# Mutating a minibinder against a CtsR family regulator

This site on a CtsR family transcriptional regulator from Bacillota posed a mixed chemical problem: aromatic and aliphatic side chains lay beside acidic groups and a glycine-rich loop, so a binder had to accommodate both greasy and polar surfaces. All structures and binding changes below were model predictions, not experimental observations.

Target sequence: MNISSEIEQFILSVLGSGDEITLSRNELAQYFSVAPSQINYVLSTRFTIARGFIVKSRRGGGGGITLVRIAGGDDPVSGQLKEVSGADTLPENRARDMVDRLVRAQAVTEREKALILASLSAKALDGAKESGRLRRNIYREILIALMRK

Starting minibinder, 93 residues: SKFTKKERKEINKFNQEAADVFQKLGRIIQKVKSGKVSEKEKKELAKEFERLYNKLEKKLLRRIAENNDEDAKRLLELLEQFARKFQEALAAN

Computed backbone of the complex, before any changes:
Amino acid sequence: MNISSEIEQFILSVLGSGDEITLSRNELAQYFSVAPSQINYVLSTRFTIARGFIVKSRRGGGGGITLVRIAGGDDPVSGQLKEVSGADTLPENRARDMVDRLVRAQAVTEREKALILASLSAKALDGAKESGRLRRNIYREILIALMRK
Amino acid sequence: SKFTKKERKEINKFNQEAADVFQKLGRIIQKVKSGKVSEKEKKELAKEFERLYNKLEKKLLRRIAENNDEDAKRLLELLEQFARKFQEALAAN
Repeated sequence: MNISSEIEQFILSVLGSGDEITLSRNELAQYFSVAPSQINYVLSTRFTIARGFIVKSRRGGGGGITLVRIAGGDDPVSGQLKEVSGADTLPENRARDMVDRLVRAQAVTEREKALILASLSAKALDGAKESGRLRRNIYREILIALMRK
Repeated sequence: SKFTKKERKEINKFNQEAADVFQKLGRIIQKVKSGKVSEKEKKELAKEFERLYNKLEKKLLRRIAENNDEDAKRLLELLEQFARKFQEALAAN
């Protein structure tokens, strides 16, 4: 088994059935005798949003990382996060439909819907070179923020 | 997930405690492997390793016995791996 898989297996073992774990990148690198960049590589390739994970770095440079497992298919926000992450662009009419679904699922309020759609509107993004890609990127970040709380 | 939000928080808490212990055990292993510790320091590190190991092992065995806890079984296997690596580090240094 290669070192990347060993690092991955350790992380999965301590995460277990849980959905959140905090680890020290520097201690992992030290224990496995690899550069910290190798830990970053494993996180970016093995613990992706498409694979159902969010990786958070602690501010302040302490080396702390928090791994969050995205809830399974019952969670409307995580389902949309996977959908948007797999797409290159997001048209405004599709964004409106997606946000409407979040309201129906009670994942966001009507006030939150109004603010999100205003931010993603064609008028708000007027002048952007690739507004569909920008809308997709903005909505993806909104979905990530919703998953944090 | 098959767990409630409350149950997941409890799972997260226990697994985080175990992860914190594993990180401490890993530091001890690497200090011994460095070859830069005195014999007195190695004895102290071995005592600390044993203390952390025994405390976590007891908790894991209790969870296995009471709940057939699969996370605890995997963590016990991992704990045994750390013990083997520590013995190897002591023998080499």

The binder faced the target with its first and third helices. Every mutation was made in the binder and judged against the incumbent, the best design up to that point.

## Gly26 to Leu, Arg27 to Lys, Ile29 to Leu

This mutant was computed to be strongly unfavorable. Both new leucines in the first helix packed against target Tyr31, which their predecessors had only grazed, and Lys27 preserved the salt bridge to target Glu27. These contacts did not explain the setback.

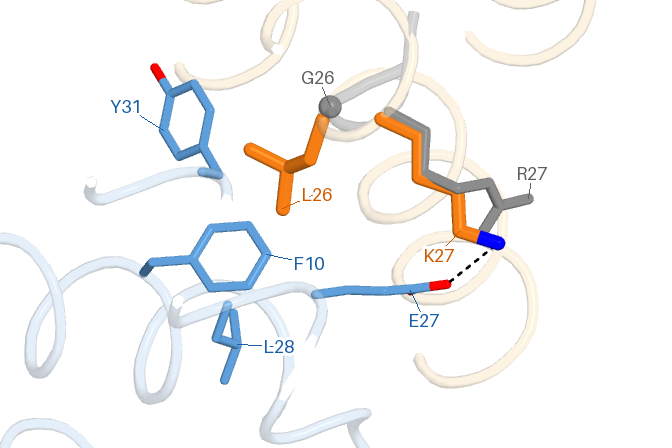
Arg27 to Lys and Gly26 to Leu near target Glu27 and Tyr31, with old side chains gray, new ones orange and target residues blue. Throughout, dashed lines are the polar contacts of just the one model drawn; the description keeps to bonds found in a majority of the models.

## Asn15 to Ile, Phe22 to Trp

The pair was computed to be highly unfavorable. Ile15 packed on target Leu15 and Ile21, but its side chain could not replace asparagine's hydrogen bond to the Leu15 backbone. Trp22 traded target Phe10 for Val14. Nearby, binder Asn12 lost its bond to the target Glu20 backbone, and binder Gln16 left target Ile21.

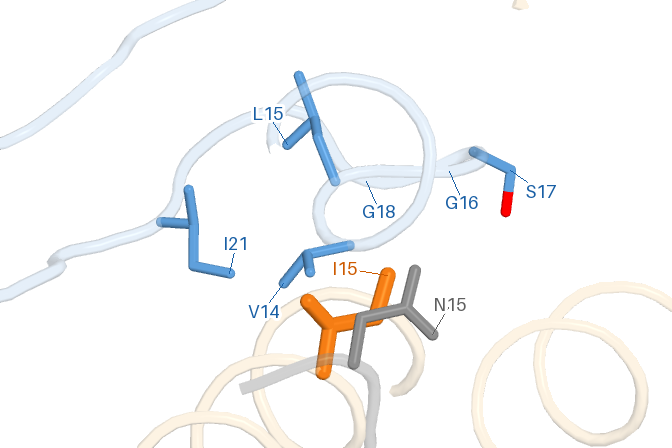
Asn15 to Ile beside target Leu15 and Ile21.

## Asn15 to Ser, Gly26 to Val

Here too, the computed change was strongly unfavorable. Serine kept the bond to target Leu15, and Val26 added packing on target Glu27 and Tyr31. Yet binder Asn12 and Gln16 lost the same contacts as before, suggesting that the Leu15 bond alone could not hold this region in place.

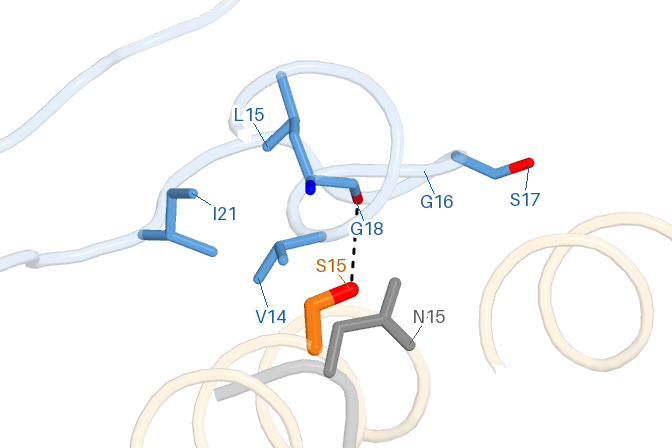
Asn15 to Ser near target Val14, Leu15 and Ile21.

## Asn15 to Ser, Asp71 to Leu

These mutations were computed to be very unfavorable. In the third helix, Asp71 had hydrogen-bonded to target Ser17, including its backbone, whereas leucine merely packed on target Gly16. The losses at binder Asn12 and Gln16 recurred, pointing to position 15 as their likely source.

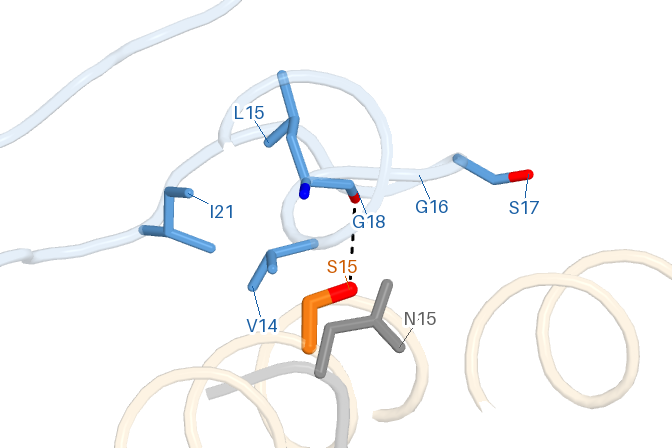
Asn15 to Ser alongside target Leu15, Gly16 and Ser17.

## Ile11 to Leu, Arg74 to Val

A large unfavorable change was computed, and the mutant could not be placed reliably on the target. Ile11 had rested on target Ser17 and Gly18, while Arg74 had only skimmed that loop. The loop might have been sensitive to side-chain shape, but neither mutation was isolated.

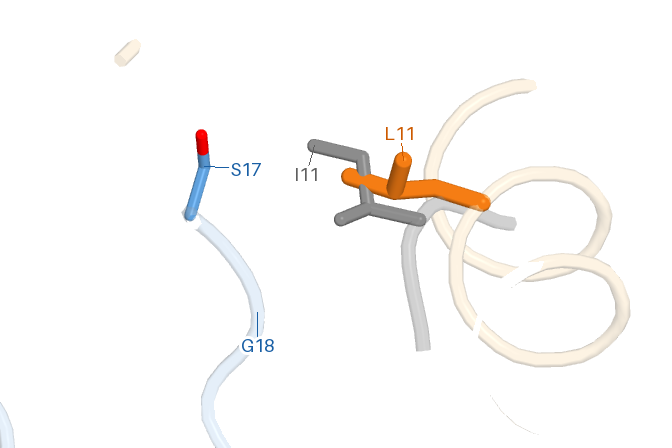
Ile11 to Leu by target Ser17 and Gly18, with the mutant laid onto the incumbent's pose.

## Asn12 to Lys, Phe22 to Val, Gln23 to Tyr

This combination was computed to be strongly unfavorable. Lys12 formed a salt bridge with target Glu20 but gave up asparagine's hydrogen bonds to target Asp19 and Glu20. Val22 stayed on target Phe10, and Tyr23 spread over target Phe10, Glu27 and Leu28. The added contacts apparently could not repay the lost bonds.

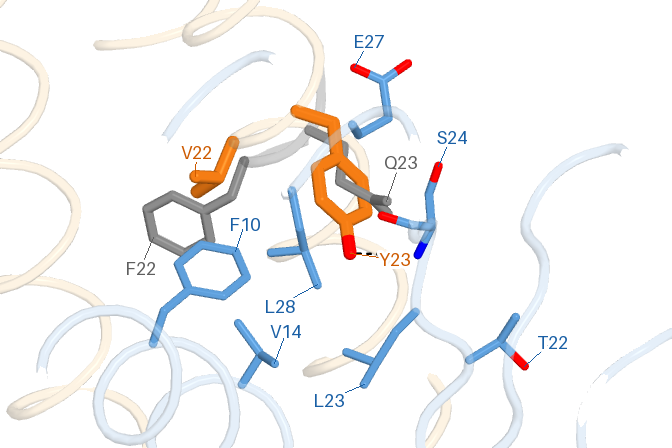
Gln23 to Tyr and Phe22 to Val near target Phe10, Ser24, Glu27 and Leu28.

## Asn12 to Lys, Phe22 to Trp, Arg74 to Leu

The computed outcome was again highly unfavorable, this time without a dependable pose. Losing Asn12's hydrogen bonds and enlarging the residue facing target Phe10 were both plausible causes, though the new contacts could not be assessed.

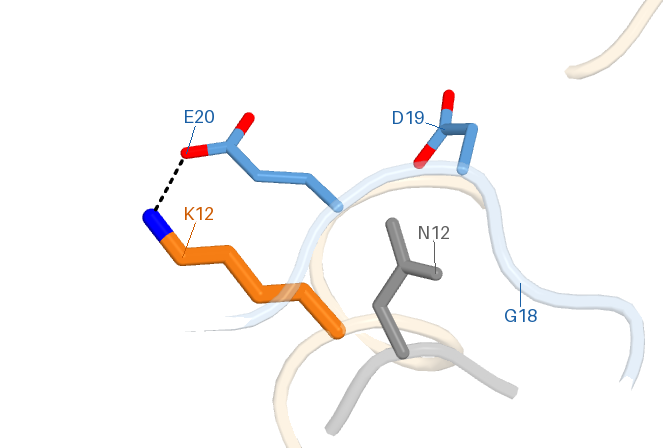
Asn12 to Lys with target Gly18, Asp19 and Glu20.

## Asn15 to Lys, Gln23 to Met, Leu75 to Ile

Together these were computed to be very unfavorable. Lys15 packed on target Leu15 without the hydrogen bond, and the familiar losses at binder Asn12 and Gln16 returned. Ile75 largely withdrew from target Val14. Met23 reached target Phe10, Glu27 and Leu28, but any benefit was hidden.

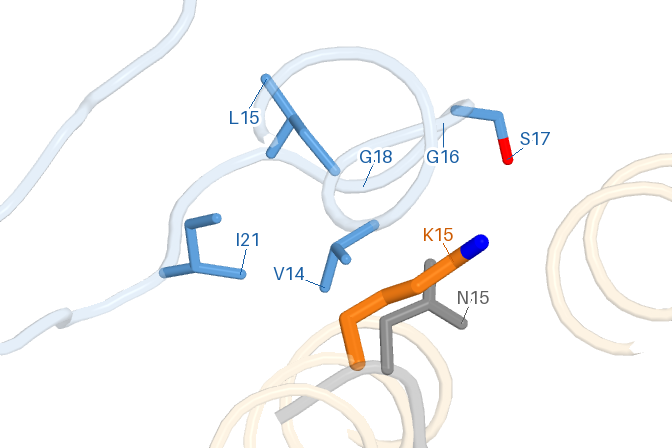
Asn15 to Lys near target Val14, Leu15 and Ile21.

## Phe22 to Leu, Gln30 to Ser

This mutant was computed to be favorable and became the incumbent. Leu22 maintained packing on target Phe10 with less bulk. Ser30 hydrogen-bonded to the backbone of target Gln30, where the longer glutamine had reached that of target Tyr31. Smaller side chains may have let the helix settle better, although the gain could not be assigned to either.

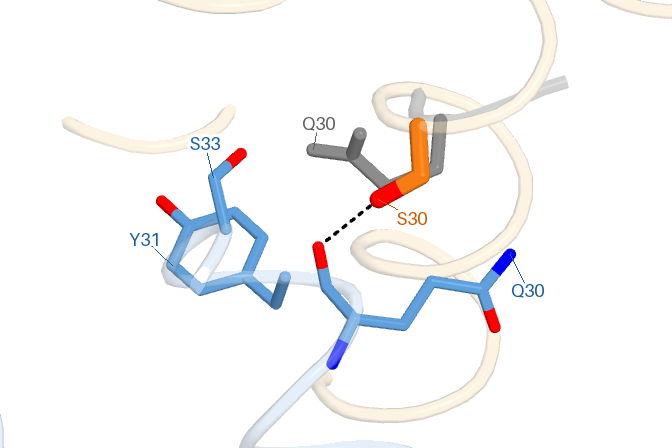
Gln30 to Ser beside target Gln30, Tyr31 and Ser33.

## Gln23 to Leu, Arg62 to Lys, Phe82 to Gln

A favorable change was computed, so all three mutations were carried forward. Gln23 had touched target Leu23 and bonded to the target Ser24 backbone; leucine instead packed on target Phe10, Glu27 and Tyr31. Gln82 kept contact with Tyr31 but left Phe10, and position 62, in the second helix, had no lasting target contact. Nonpolar packing between the aromatics was a plausible, unisolated reason for the gain.

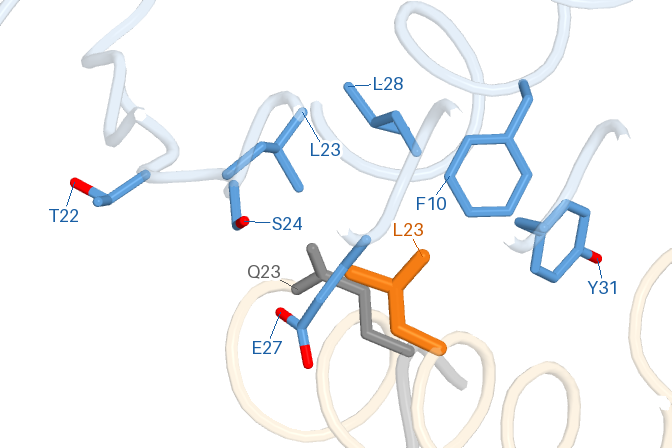
Gln23 to Leu among target Phe10, Glu27 and Tyr31.

## Phe3 to Tyr, Asn12 to Ser, Gln16 to Trp

The trio was computed to be unfavorable. Tyr3 packed on target Ser17 as phenylalanine had. Ser12 retained the backbone bonds to target Asp19 and Glu20 but lost the bond to the Asp19 side chain. Trp16 shifted its backbone hydrogen bond from target Thr22 to Glu20. Preserving part of this network perhaps limited the damage.

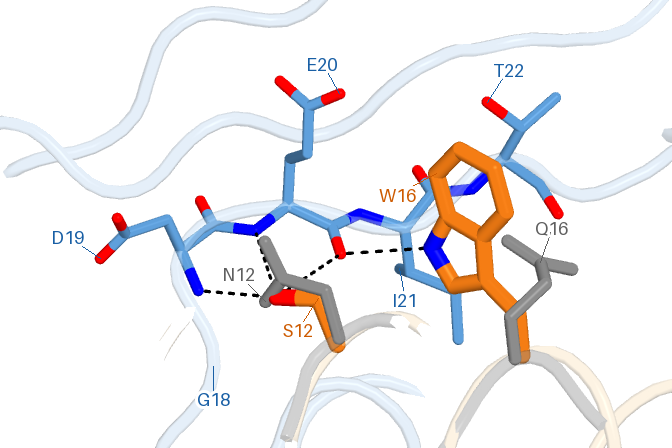
Asn12 to Ser and Gln16 to Trp along target Asp19, Glu20, Ile21 and Thr22.

## Lys2 to His, Asn12 to Lys, Gln16 to Leu

This set was computed to be strongly unfavorable. Position 2 made no persistent target contact. Lys12 again exchanged hydrogen bonds for a salt bridge to target Glu20, while Leu16 touched target Ile21 but lost the Thr22 backbone bond. The target's strand edge probably needed amide partners more than charge or grease.

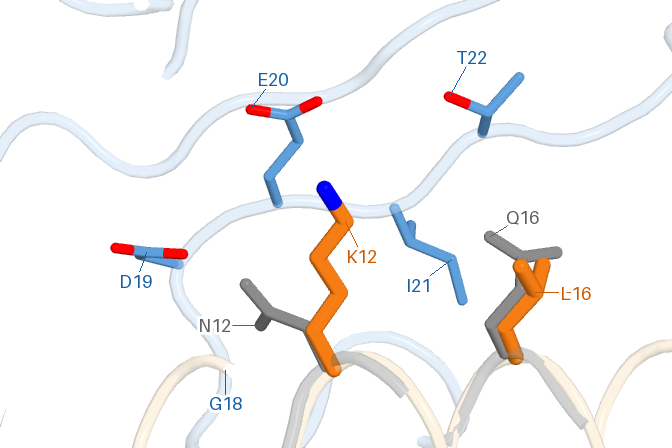
Asn12 to Lys and Gln16 to Leu facing target Glu20, Ile21 and Thr22.

## Arg74 to Asn, Gln82 to Arg

The computed effect was essentially neutral, and the incumbent stayed. Position 74 only brushed target Ser13 with either side chain. Arg82 kept the packing on target Tyr31 and added a hydrogen bond, perhaps worth little in competition with water.

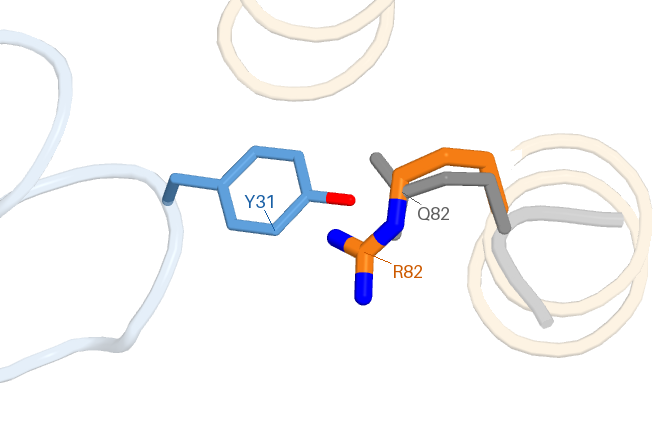
Gln82 to Arg next to target Tyr31.

## Leu22 to Phe, Leu23 to Gly, Leu78 to Gln

These changes were computed to be highly unfavorable. Phe22 reached target Phe10, Val14 and Tyr31, but Gly23 surrendered leucine's packing, and Gln78 placed a polar amide against Phe10. Poorer nonpolar coverage of that ring, and glycine's weak helix preference, were likely costs.

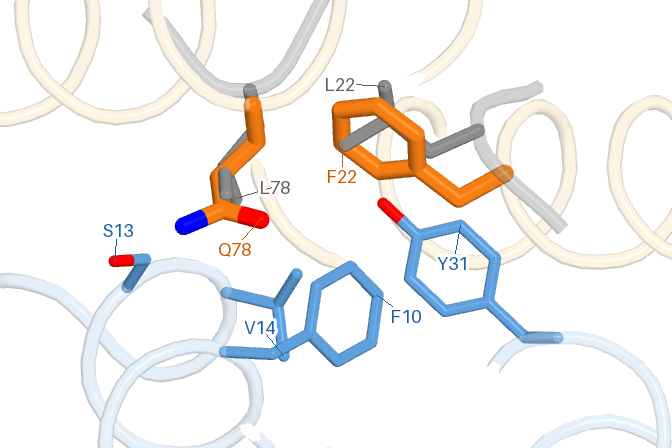
Leu78 to Gln and Leu22 to Phe around target Phe10, Ser13, Val14 and Tyr31.

## Asn12 to His, Leu22 to Phe, Leu23 to Trp

The mutant was computed to be very unfavorable despite broader packing. Phe22 added target Tyr31, and Trp23 added target Leu23 and Leu28. However, His12 lost the bonds to target Asp19, and binder Ser30 stopped packing on target Gln30. Either the missing bonds or aromatic crowding could have been responsible.

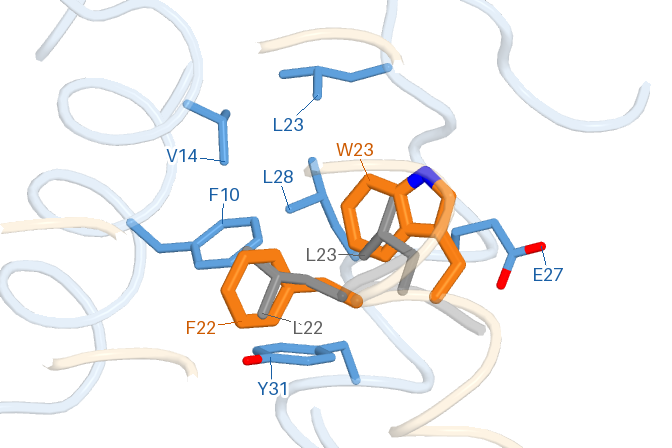
Leu23 to Trp and Leu22 to Phe against target Phe10, Leu23, Leu28 and Tyr31.

## Asn12 to Asp, Leu23 to Glu

For this pair, the computed result was strongly unfavorable, and no trustworthy pose emerged. Judging from the incumbent, Asp12 would have faced target Asp19 and Glu20, and Glu23 would have met target Glu27 and the aromatics. Charge repulsion was a reasonable suspect.

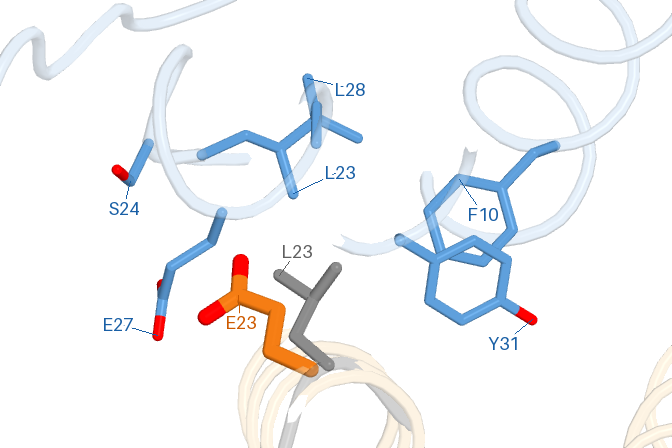
Leu23 to Glu near target Phe10, Glu27 and Tyr31, with the mutant laid onto the incumbent's pose.

## What the predictions favored

The best design combined Phe22 to Leu, Gln23 to Leu, Gln30 to Ser, Arg62 to Lys and Phe82 to Gln. It was computed to be far more favorable than the start, with a confidently modelled interface.

Final sequence: SKFTKKERKEINKFNQEAADVLLKLGRIISKVKSGKVSEKEKKELAKEFERLYNKLEKKLLKRIAENNDEDAKRLLELLEQQARKFQEALAAN

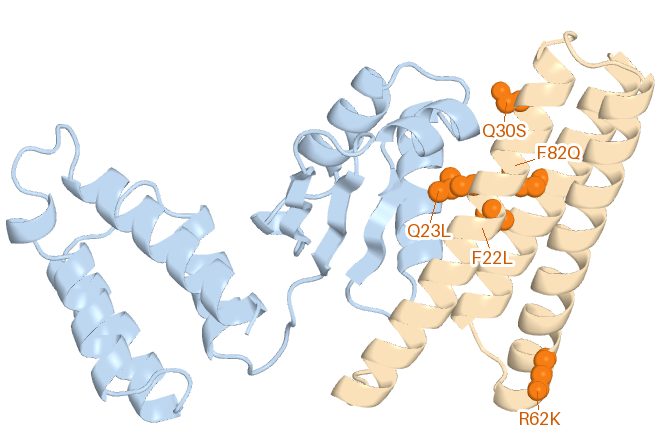
The final complex, with the target pale blue, the binder pale orange and side chains that differ from the start as orange spheres.

Along the target's loop and strand, the predictions favored precise hydrogen bonding: binder Asn12 to Asp19 and Glu20, Asn15 to Leu15, Gln16 to Thr22, and Asp71 to Ser17. Every mutant replacing one of these fared worse, although each carried other mutations too.

On the nonpolar surface, they favored moderate aliphatic side chains: binder Leu22, Leu23 and Leu78 around target Phe10, Leu75 on target Val14, and Ile11 against the loop. Binder Arg8 and Arg27 supplied salt bridges to target Asp19 and Glu27, and a small polar Ser30 met target Gln30. Position 82 accepted glutamine or arginine beside target Tyr31.

The predictions argued against acids facing the target's carboxylates, large aromatics at binder positions 22 and 23, glycine at 23, and trading backbone hydrogen bonds for extra packing or a salt bridge.